# Mutating a minibinder against shikimate kinase

The target was shikimate kinase from the FCB group.

Target sequence: MAKNTIALAGAPCSGKTSVGRILSLYLNAKFIDTDLLIERKTGHTVPWIFRHQGEIAFRKIETEILSDIFGKTSVTTVVALGGGTLLNMDNLILVKENALLFTLAASVNTLVARDCGNRPLASDSHAFRQLMRQRKQHYLSLGNPIDTDNRSAEQVASAIMTAVLPLLSR

Starting binder sequence: MSDDDDDFDYRDVLRQLSEYFKKNPANYLDALREALRLFNRAGASTSERFRIAFALRSYYRRHGGFSASFEEDVLAEQ

Predicted starting complex, target first:
């Protein structure tokens, strides 16, 4: 079936929010960042939810949010997913069935070097590098990779727009 | 394509879109699909693609649709 939702996956700092906002402008689409939506809906930050309710509860909240996004009759929508959202199989199935999925790829060095607002300083970069190496096969398995190294967010958004327009519903 | 304004004619793209809208009722995504086809034939840069996409979006939000007057209206509004 033709789809009207585009989902952006990828590691933290891969550019999902920047690319997603530009893409939504090109497509005259709604833009949703799932982590921000969860924070608004629950009244708690994502780190707080992880700490106090745990990952299983957080992934269930993600599933509920994604189901709500996909269940509405809607305009074209661009959704930026959290870095770990698709590690959960229910979320992966839900997204693959309901959205056109693209994975923003960047080298670990690029991810560590980017200032994405809330990333820890160099003292946390070792743990972040290890996590990204552990997740590399996960992101590779998602399909439709878009390389972001040495490309502006505008270039990446334009490439995605070119790929999705033939596939989007009227 | 190797050179600037002579290789990509922004006004000619607007004109071709106006001719398309004259013959084809188009929602926003159909208009953008036609623009992409024209971009590809013309070898448009990323910034040129963005300029046209933004013109389409601004026009659509202001007028609620597309018509044969697209080129004239876009140029007058710039």
């Amino acid at each position: 079936m033709a789809k009207n939702t585009i989902a952006l996956a990828g590691a933290p700092c891969s550019g999902k929010t920047s690319v997603g906002r530009i893409l939504s402008l090109y497509l005259n689409a709604k833009f949703i960042d799932t982590d921000l939506l969860i924070e608004r809906k629950t009244g708690h930050t994502v780190p707080w939810i992880f700490r106090h309710q745990g990952e299983i509860a957080f992934r269930k909240i993600e599933t509920e949010i994604l189901s709500d996004i996909f269940g509405k009759t809607s305009v074209t929508t661009v959704v930026a997913l959290g870095g770990g959202t698709l590690l959960n199989m229910d979320n992966l199935i839900l997204v693959k069935e309901n959205a056109l999925l693209f994975t923003l790829a960047a080298s670990v060095n690029t991810l560590v070097a980017r200032d994405c607002g809330n990333r820890p300083l160099a003292s946390d970069s070792h743990a972040f590098r290890q996590l990204m190496r552990q997740r590399k096969q996960h992101y590779l398995s998602l399909g439709n990779p878009i390389d972001t190294d040495n490309r502006s967010a505008e270039q990446v958004a334009s490439a995605i727009m070119t790929a999705v327009l033939p596939l989007l519903s009227r | 394509m190797s050179d600037d304004d002579d290789d990509f004619d922004y006004r000619d793209v607007l004109r071709q879109l106006s001719e398309y809208f004259k013959k084809n009722p188009a929602n926003y995504l159909d208009a953008l699909r036609e623009a992409l086809r024209l971009f590809n034939r013309a070898g448009a840069s990323t910034s040129e693609r963005f300029r046209i996409a933004f013109a389409l979006r601004s026009y659509y939000r202001r007028h609620g649709g597309f018509s044969a007057s697209f080129e004239e209206d876009v140029l007058a509004e710039q």

Nothing here rests on binding measurements; every structure and every effect was predicted.

## Around the target's Y26 and C-terminal end

The first mutant was N27E/F50H. Binder N27, in a loop, only grazed target R170, while F50, on the binder's helix 3, rested against target Y26. Predicted affinity fell sharply. The binder could no longer be placed with confidence, perhaps because a polar histidine made a poorer partner for the tyrosine ring than phenylalanine had.

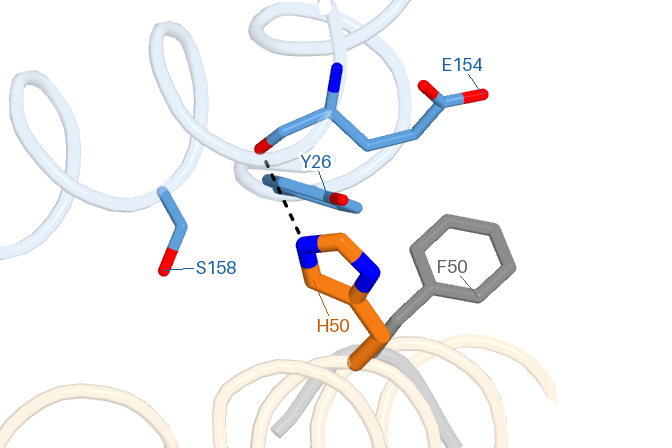
F50H is shown near target Y26, E154 and S158, with the old side chain in gray, the new one in orange and target residues in blue. Throughout, dashed lines are the polar contacts of just the one model drawn; the text counts only contacts that most of the models share.

Again from the starting design, D30R/F50Y replaced the same phenylalanine and a helix 2 aspartate that formed a salt bridge with target R170. The pair was computed to be unfavorable, and no reliable pose emerged. An arginine might have repelled R170, or the added hydroxyl might have fitted poorly near Y26.

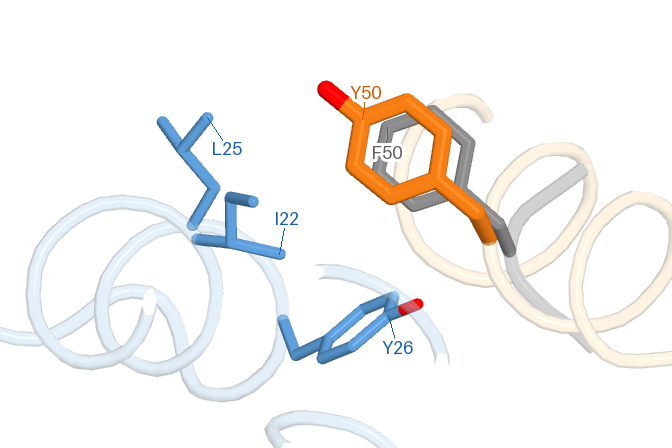
F50Y is shown with target I22, L25 and Y26.

D5E/L36F changed a loop residue with no lasting target contact and a helix 2 leucine that touched target L165. Predicted affinity rose, and this mutant became the current lead. E5 remained uninvolved, but F36 reached target M161 as well as L165. Binder F50 gained target S158 and M161, and R57 gained a hydrogen bond to the backbone of target L25, though R57 and R61 lost their contacts with target N28. The larger ring plausibly covered the hydrophobic patch better, although it was not tested alone.

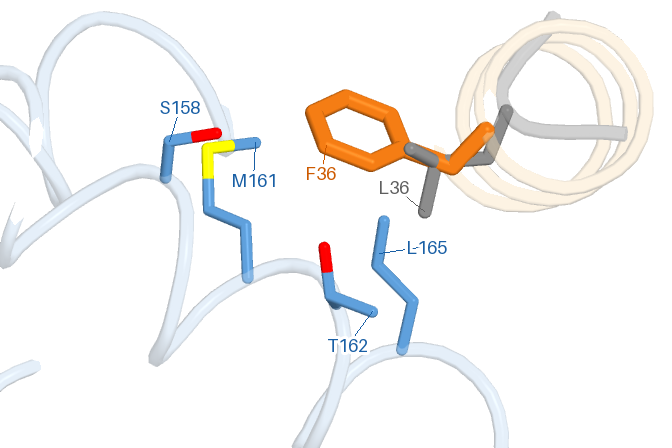
L36F is shown with target S158, M161, T162 and L165.

In L32I/R33D, both mutations lay on helix 2. L32 had nestled against target L27, M161 and L165. R33 had touched target L165 and hydrogen-bonded to the backbone of L165 and L168, despite the like charge of target R170 nearby. This mutant was predicted to destabilize the complex greatly, and its placement was uncertain. Aspartate could not donate those hydrogen bonds, which may have outweighed any relief from repulsion, and isoleucine's different branching may also have hurt.

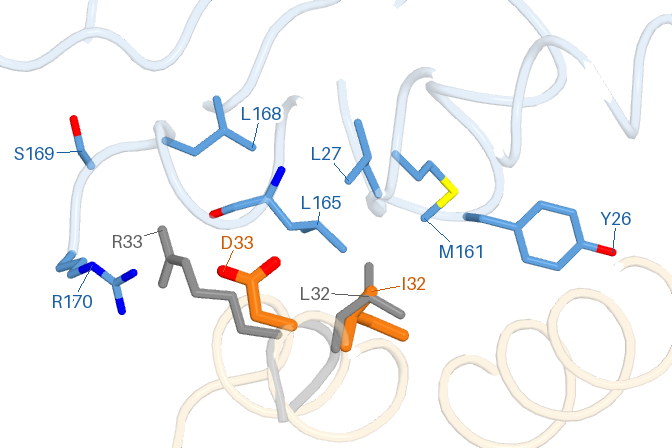
R33D and L32I, overlaid on the earlier design's pose, appear with target Y26, L27, M161, L165, L168, S169 and R170.

Y28S/R57I altered two residues that hydrogen-bonded to the target's backbone. Y28, on helix 2, bonded to target Y26 and lay across Y26, L27 and N28; R57, on helix 3, bonded to and touched target L25. The computed effect was strongly unfavorable. There was no trustworthy complex to inspect, but serine probably covered too little surface, and isoleucine's side chain could make no hydrogen bond.

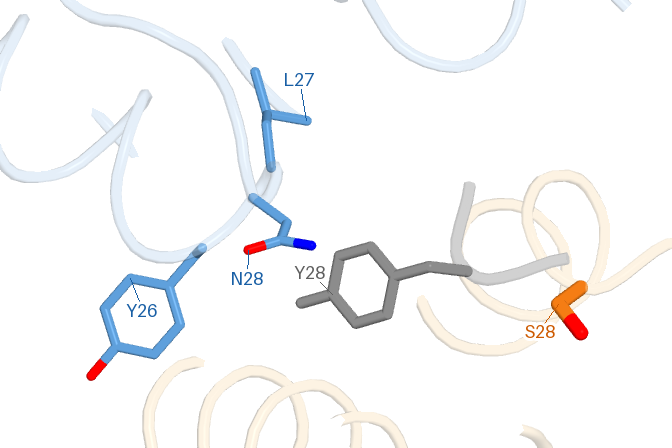
Y28S, superimposed on the earlier design's pose, appears with target Y26, L27 and N28.

R33Q/N40K replaced the arginine bonded to the backbone of target L165 and L168, along with a helix 2 asparagine that just brushed target T162. The combination was predicted to be very harmful, leaving the binding mode unresolved. Glutamine can donate hydrogen bonds, but it may have lacked the necessary reach or charge. The lysine's share was unknown.

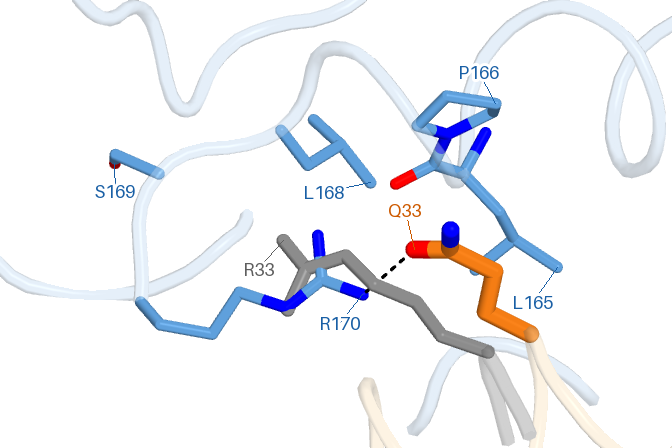
R33Q is shown with target L165, P166, L168, S169 and R170.

## Helix 3, from target Q155 to L25

T46I/R57Y changed two well-separated positions on helix 3: T46 sat against target E154 and Q155, and R57 bonded to the backbone of target L25. Predicted affinity fell steeply, and no dependable pose was found. A rigid tyrosine may have been unable to stand in for the flexible arginine, or isoleucine may have been too large at 46.

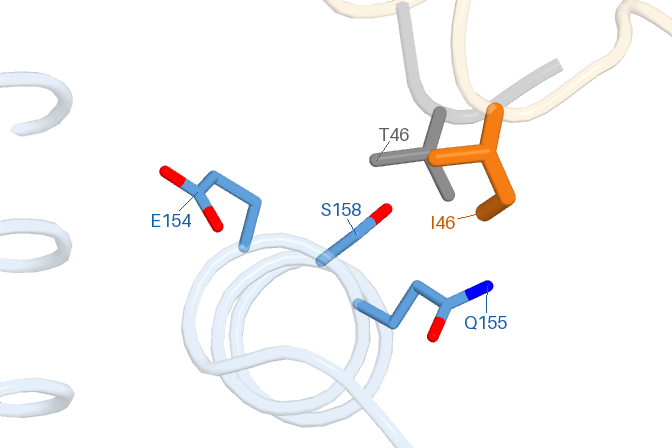
T46I is shown with target E154, Q155 and S158.

T46V/F54D replaced that same threonine beside target E154 and Q155, plus a helix 3 phenylalanine that scarcely reached target Y26. These mutations were predicted to stabilize the complex, and both were carried into the current lead. V46 lay against target Q155 and S158, while D54 touched and hydrogen-bonded to target Y26. Aspartate is a good acceptor for a tyrosine hydroxyl, and valine keeps threonine's shape while being less polar, so either could have helped.

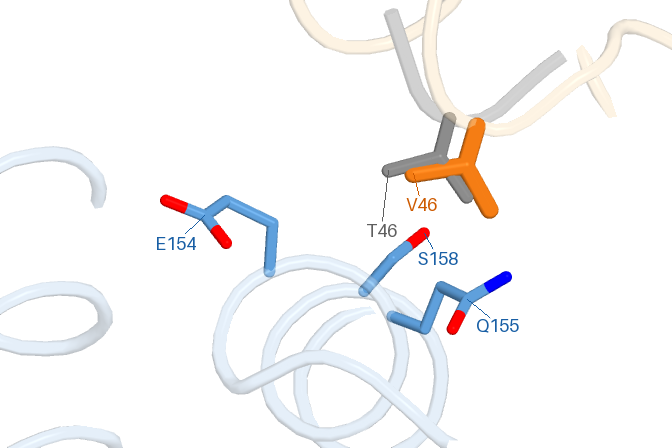
T46V is shown with target E154, Q155 and S158.

## The nonpolar contacts of both helices

Y28F/L32S removed the hydroxyl from Y28, which bonded to the backbone of target Y26, and shortened L32, then touching target L27 and L165. A large fall in predicted affinity followed, with no convincing docked structure. The missing hydrogen bond was one possible cause; another was a small polar residue facing two leucines.

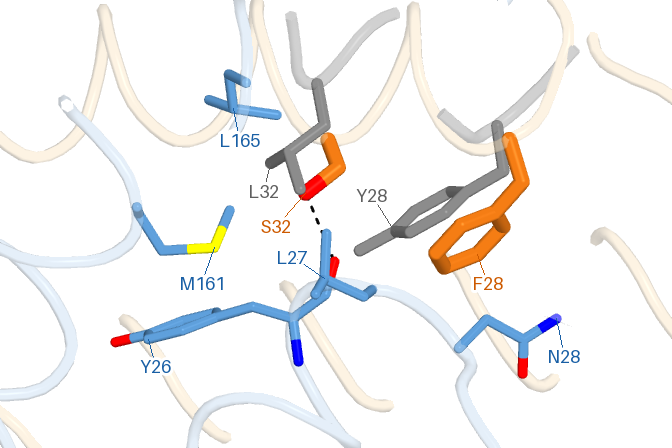
Y28F and L32S are shown with target Y26, L27, N28, M161 and L165.

In L29P/R57I, the original helix 2 leucine touched target L168, and the arginine rested on target L25. Together the mutations were computed to be highly unfavorable, and the binder's position became uncertain. Proline could have distorted helix 2. However, every mutant lacking R57 had fared badly, so the arginine's loss was also suspect.

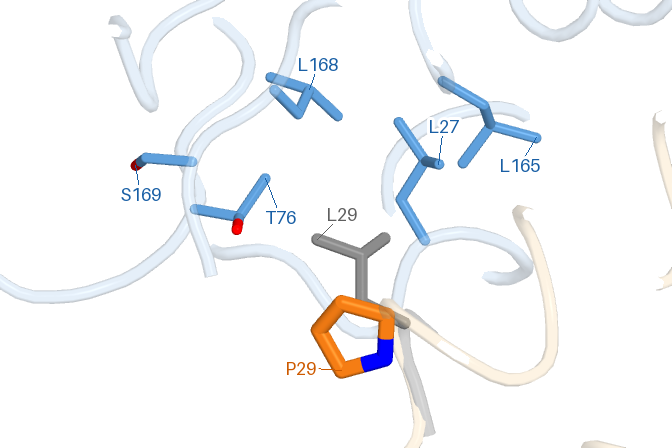
L29P, placed on the earlier design's pose, appears with target L27, T76, L165, L168 and S169.

V46Y/F50Y put two tyrosines on helix 3. V46 had met target Q155 and S158, and F50 by then touched target I22, Y26, E154, S158 and M161. The pair was predicted to destabilize the complex severely, and no clear pose remained. Crowding seemed likely, since tyrosine is much larger than valine and the enclosed position 50 may have had no room for a hydroxyl.

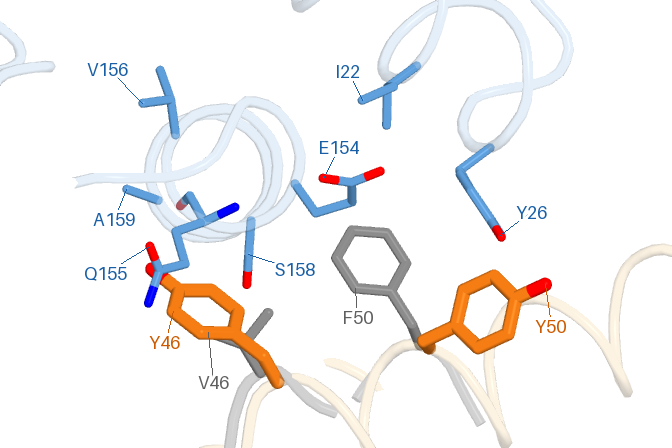
F50Y and V46Y, overlaid on the earlier design's pose, appear with target I22, Y26, E154, Q155, V156, S158 and A159.

F36E/D54F replaced the ring lying on target M161, T162 and L165 and the aspartate bonded to target Y26. Predicted affinity fell a long way, and the complex could not be modelled reliably. Because earlier designs had docked with F54, the likelier problem was a charged glutamate on a largely hydrophobic patch, though the lost hydrogen bond may have contributed.

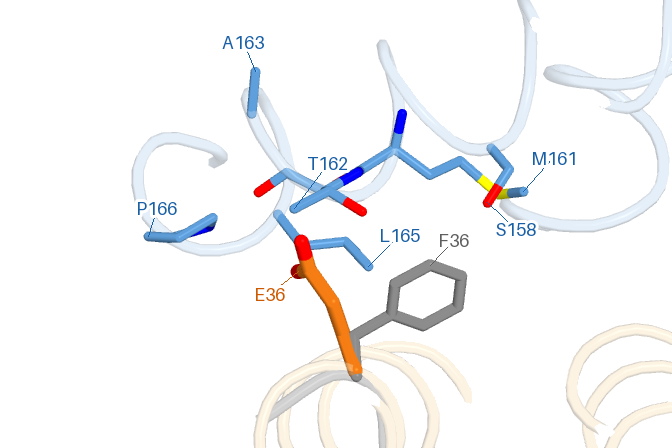
F36E, superimposed on the earlier design's pose, appears with target S158, M161, T162, A163, L165 and P166.

## The surface spanning target Y26, M161 and L165

P25R/A53L changed a binder loop proline with no consistent target contact and a helix 3 alanine that touched target Y26. This mutant was predicted to be very helpful and took over as the current lead. R25 made no steady contact either, and L53 still met Y26. Binder R57 now touched Y26 too, while F50 lost target S158. Leucine may have buried more of the tyrosine ring, but the contacts did little to explain so large a gain, and an indirect effect of the loop mutation remained possible.

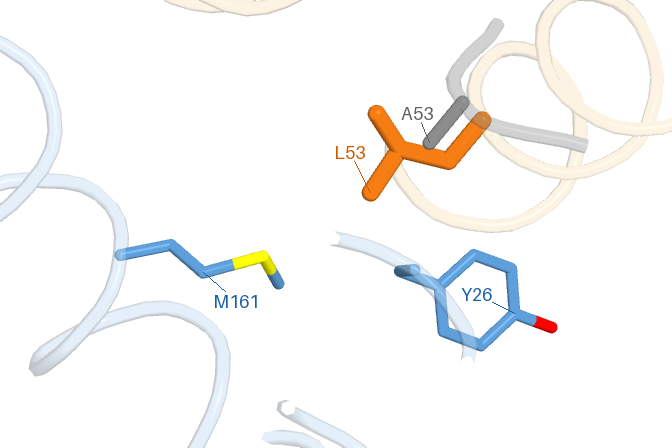
A53L is shown with target Y26 and M161.

R33I/F50S replaced the arginine bonded to the backbone of target L165 and L168 and the ring seated among target I22, Y26, E154 and M161. The computed result was deeply unfavorable, with no credible pose. Isoleucine could not supply the hydrogen bonds, and serine probably left a cavity.

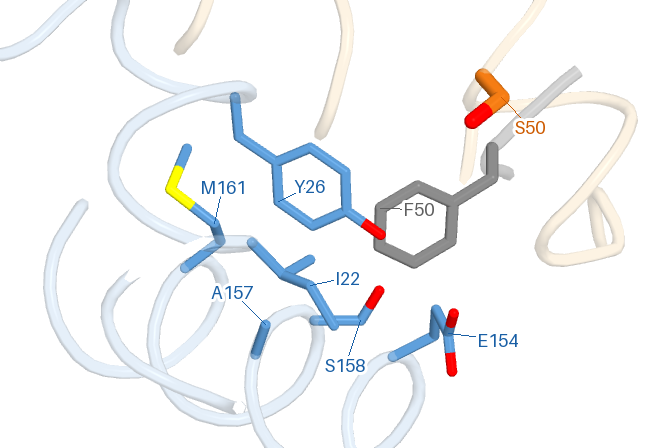
F50S is shown with target I22, Y26, E154, A157, S158 and M161.

R33Y/R49M exchanged two arginines: R33, with its backbone bonds to target L165 and L168, and R49 on helix 3, which hydrogen-bonded to target S158. Predicted affinity fell. Y33 lay against target L165, P166 and R170 without those bonds, and M49 hardly met S158. Binder F50 regained target S158, but L29 lost target L168. The tyrosine's broad contact may have partly made up for the missing hydrogen bonds.

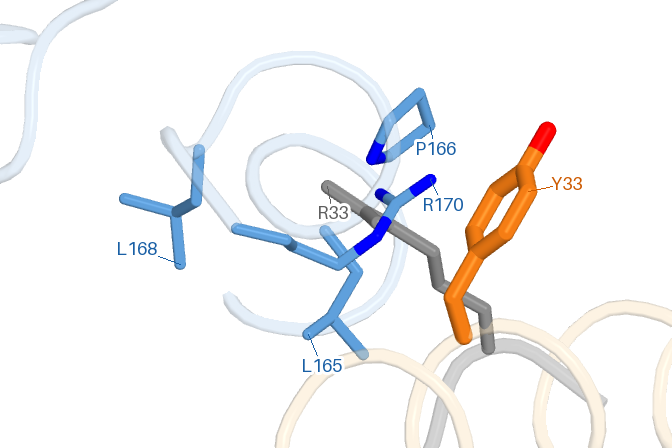
R33Y is shown with target L165, P166, L168 and R170.

R49T/L53I changed the arginine bonded to target S158 and the leucine resting on target Y26. The mutations were predicted to destabilize the complex considerably. T49 only skimmed S158. I53 touched Y26 and target M161, and binder L32 also gained M161, but F50 lost both I22 and M161. Isoleucine's branching may have shifted the packing around F50, adding to the cost of the lost hydrogen bond.

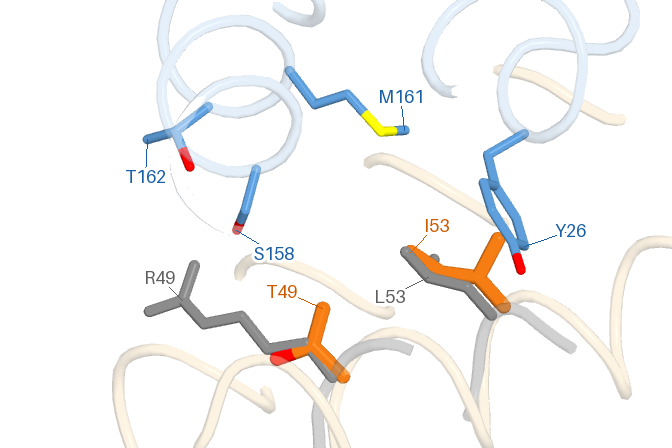
L53I and R49T are shown with target Y26, S158, M161 and T162.

## The whole interface

The best design overall was the lead reached with P25R/A53L, carrying D5E/P25R/L36F/T46V/A53L/F54D. It had a confidently modelled interface and far higher predicted affinity than the starting binder.

Final binder sequence: MSDDEDDFDYRDVLRQLSEYFKKNRANYLDALREAFRLFNRAGASVSERFRILDALRSYYRRHGGFSASFEEDVLAEQ

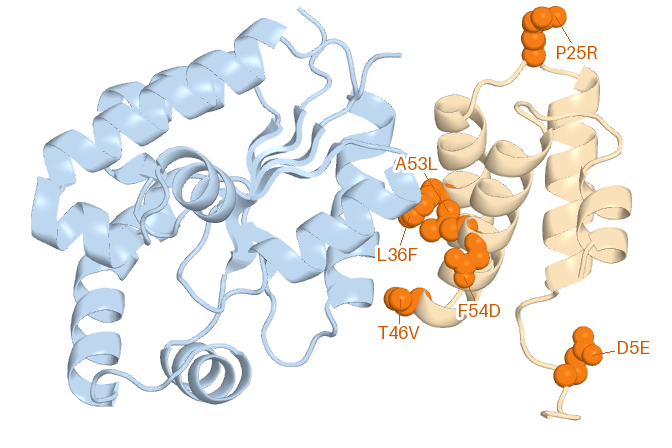
The whole final complex is shown with the target in pale blue, the binder in pale orange and side chains that differ from the start as orange spheres.

Because mutations always came in pairs, preferences at single positions were inferences. The predictions favored a nonpolar center over target I22, Y26, L27, M161 and L165, built from binder phenylalanines at 36 and 50 and leucines at 32 and 53. Beside it, L29 met target L168, and a compact valine suited position 46, near target E154 and Q155.

Around that center, the predictions favored well-placed hydrogen bonds: binder Y28 to the backbone of target Y26, R33 to the backbone of L165 and L168, R49 to S158, and an aspartate at 54 to Y26. A long arginine at 57 was favored along target L25 and Y26.

The predictions argued against polar or charged replacements at binder positions 32, 36 and 50, isoleucine at 32 or 53, side chains larger than valine at 46, proline at 29 and charge reversal at 30. They also disfavored every mutant that gave up Y28 or an arginine at 33, 49 or 57.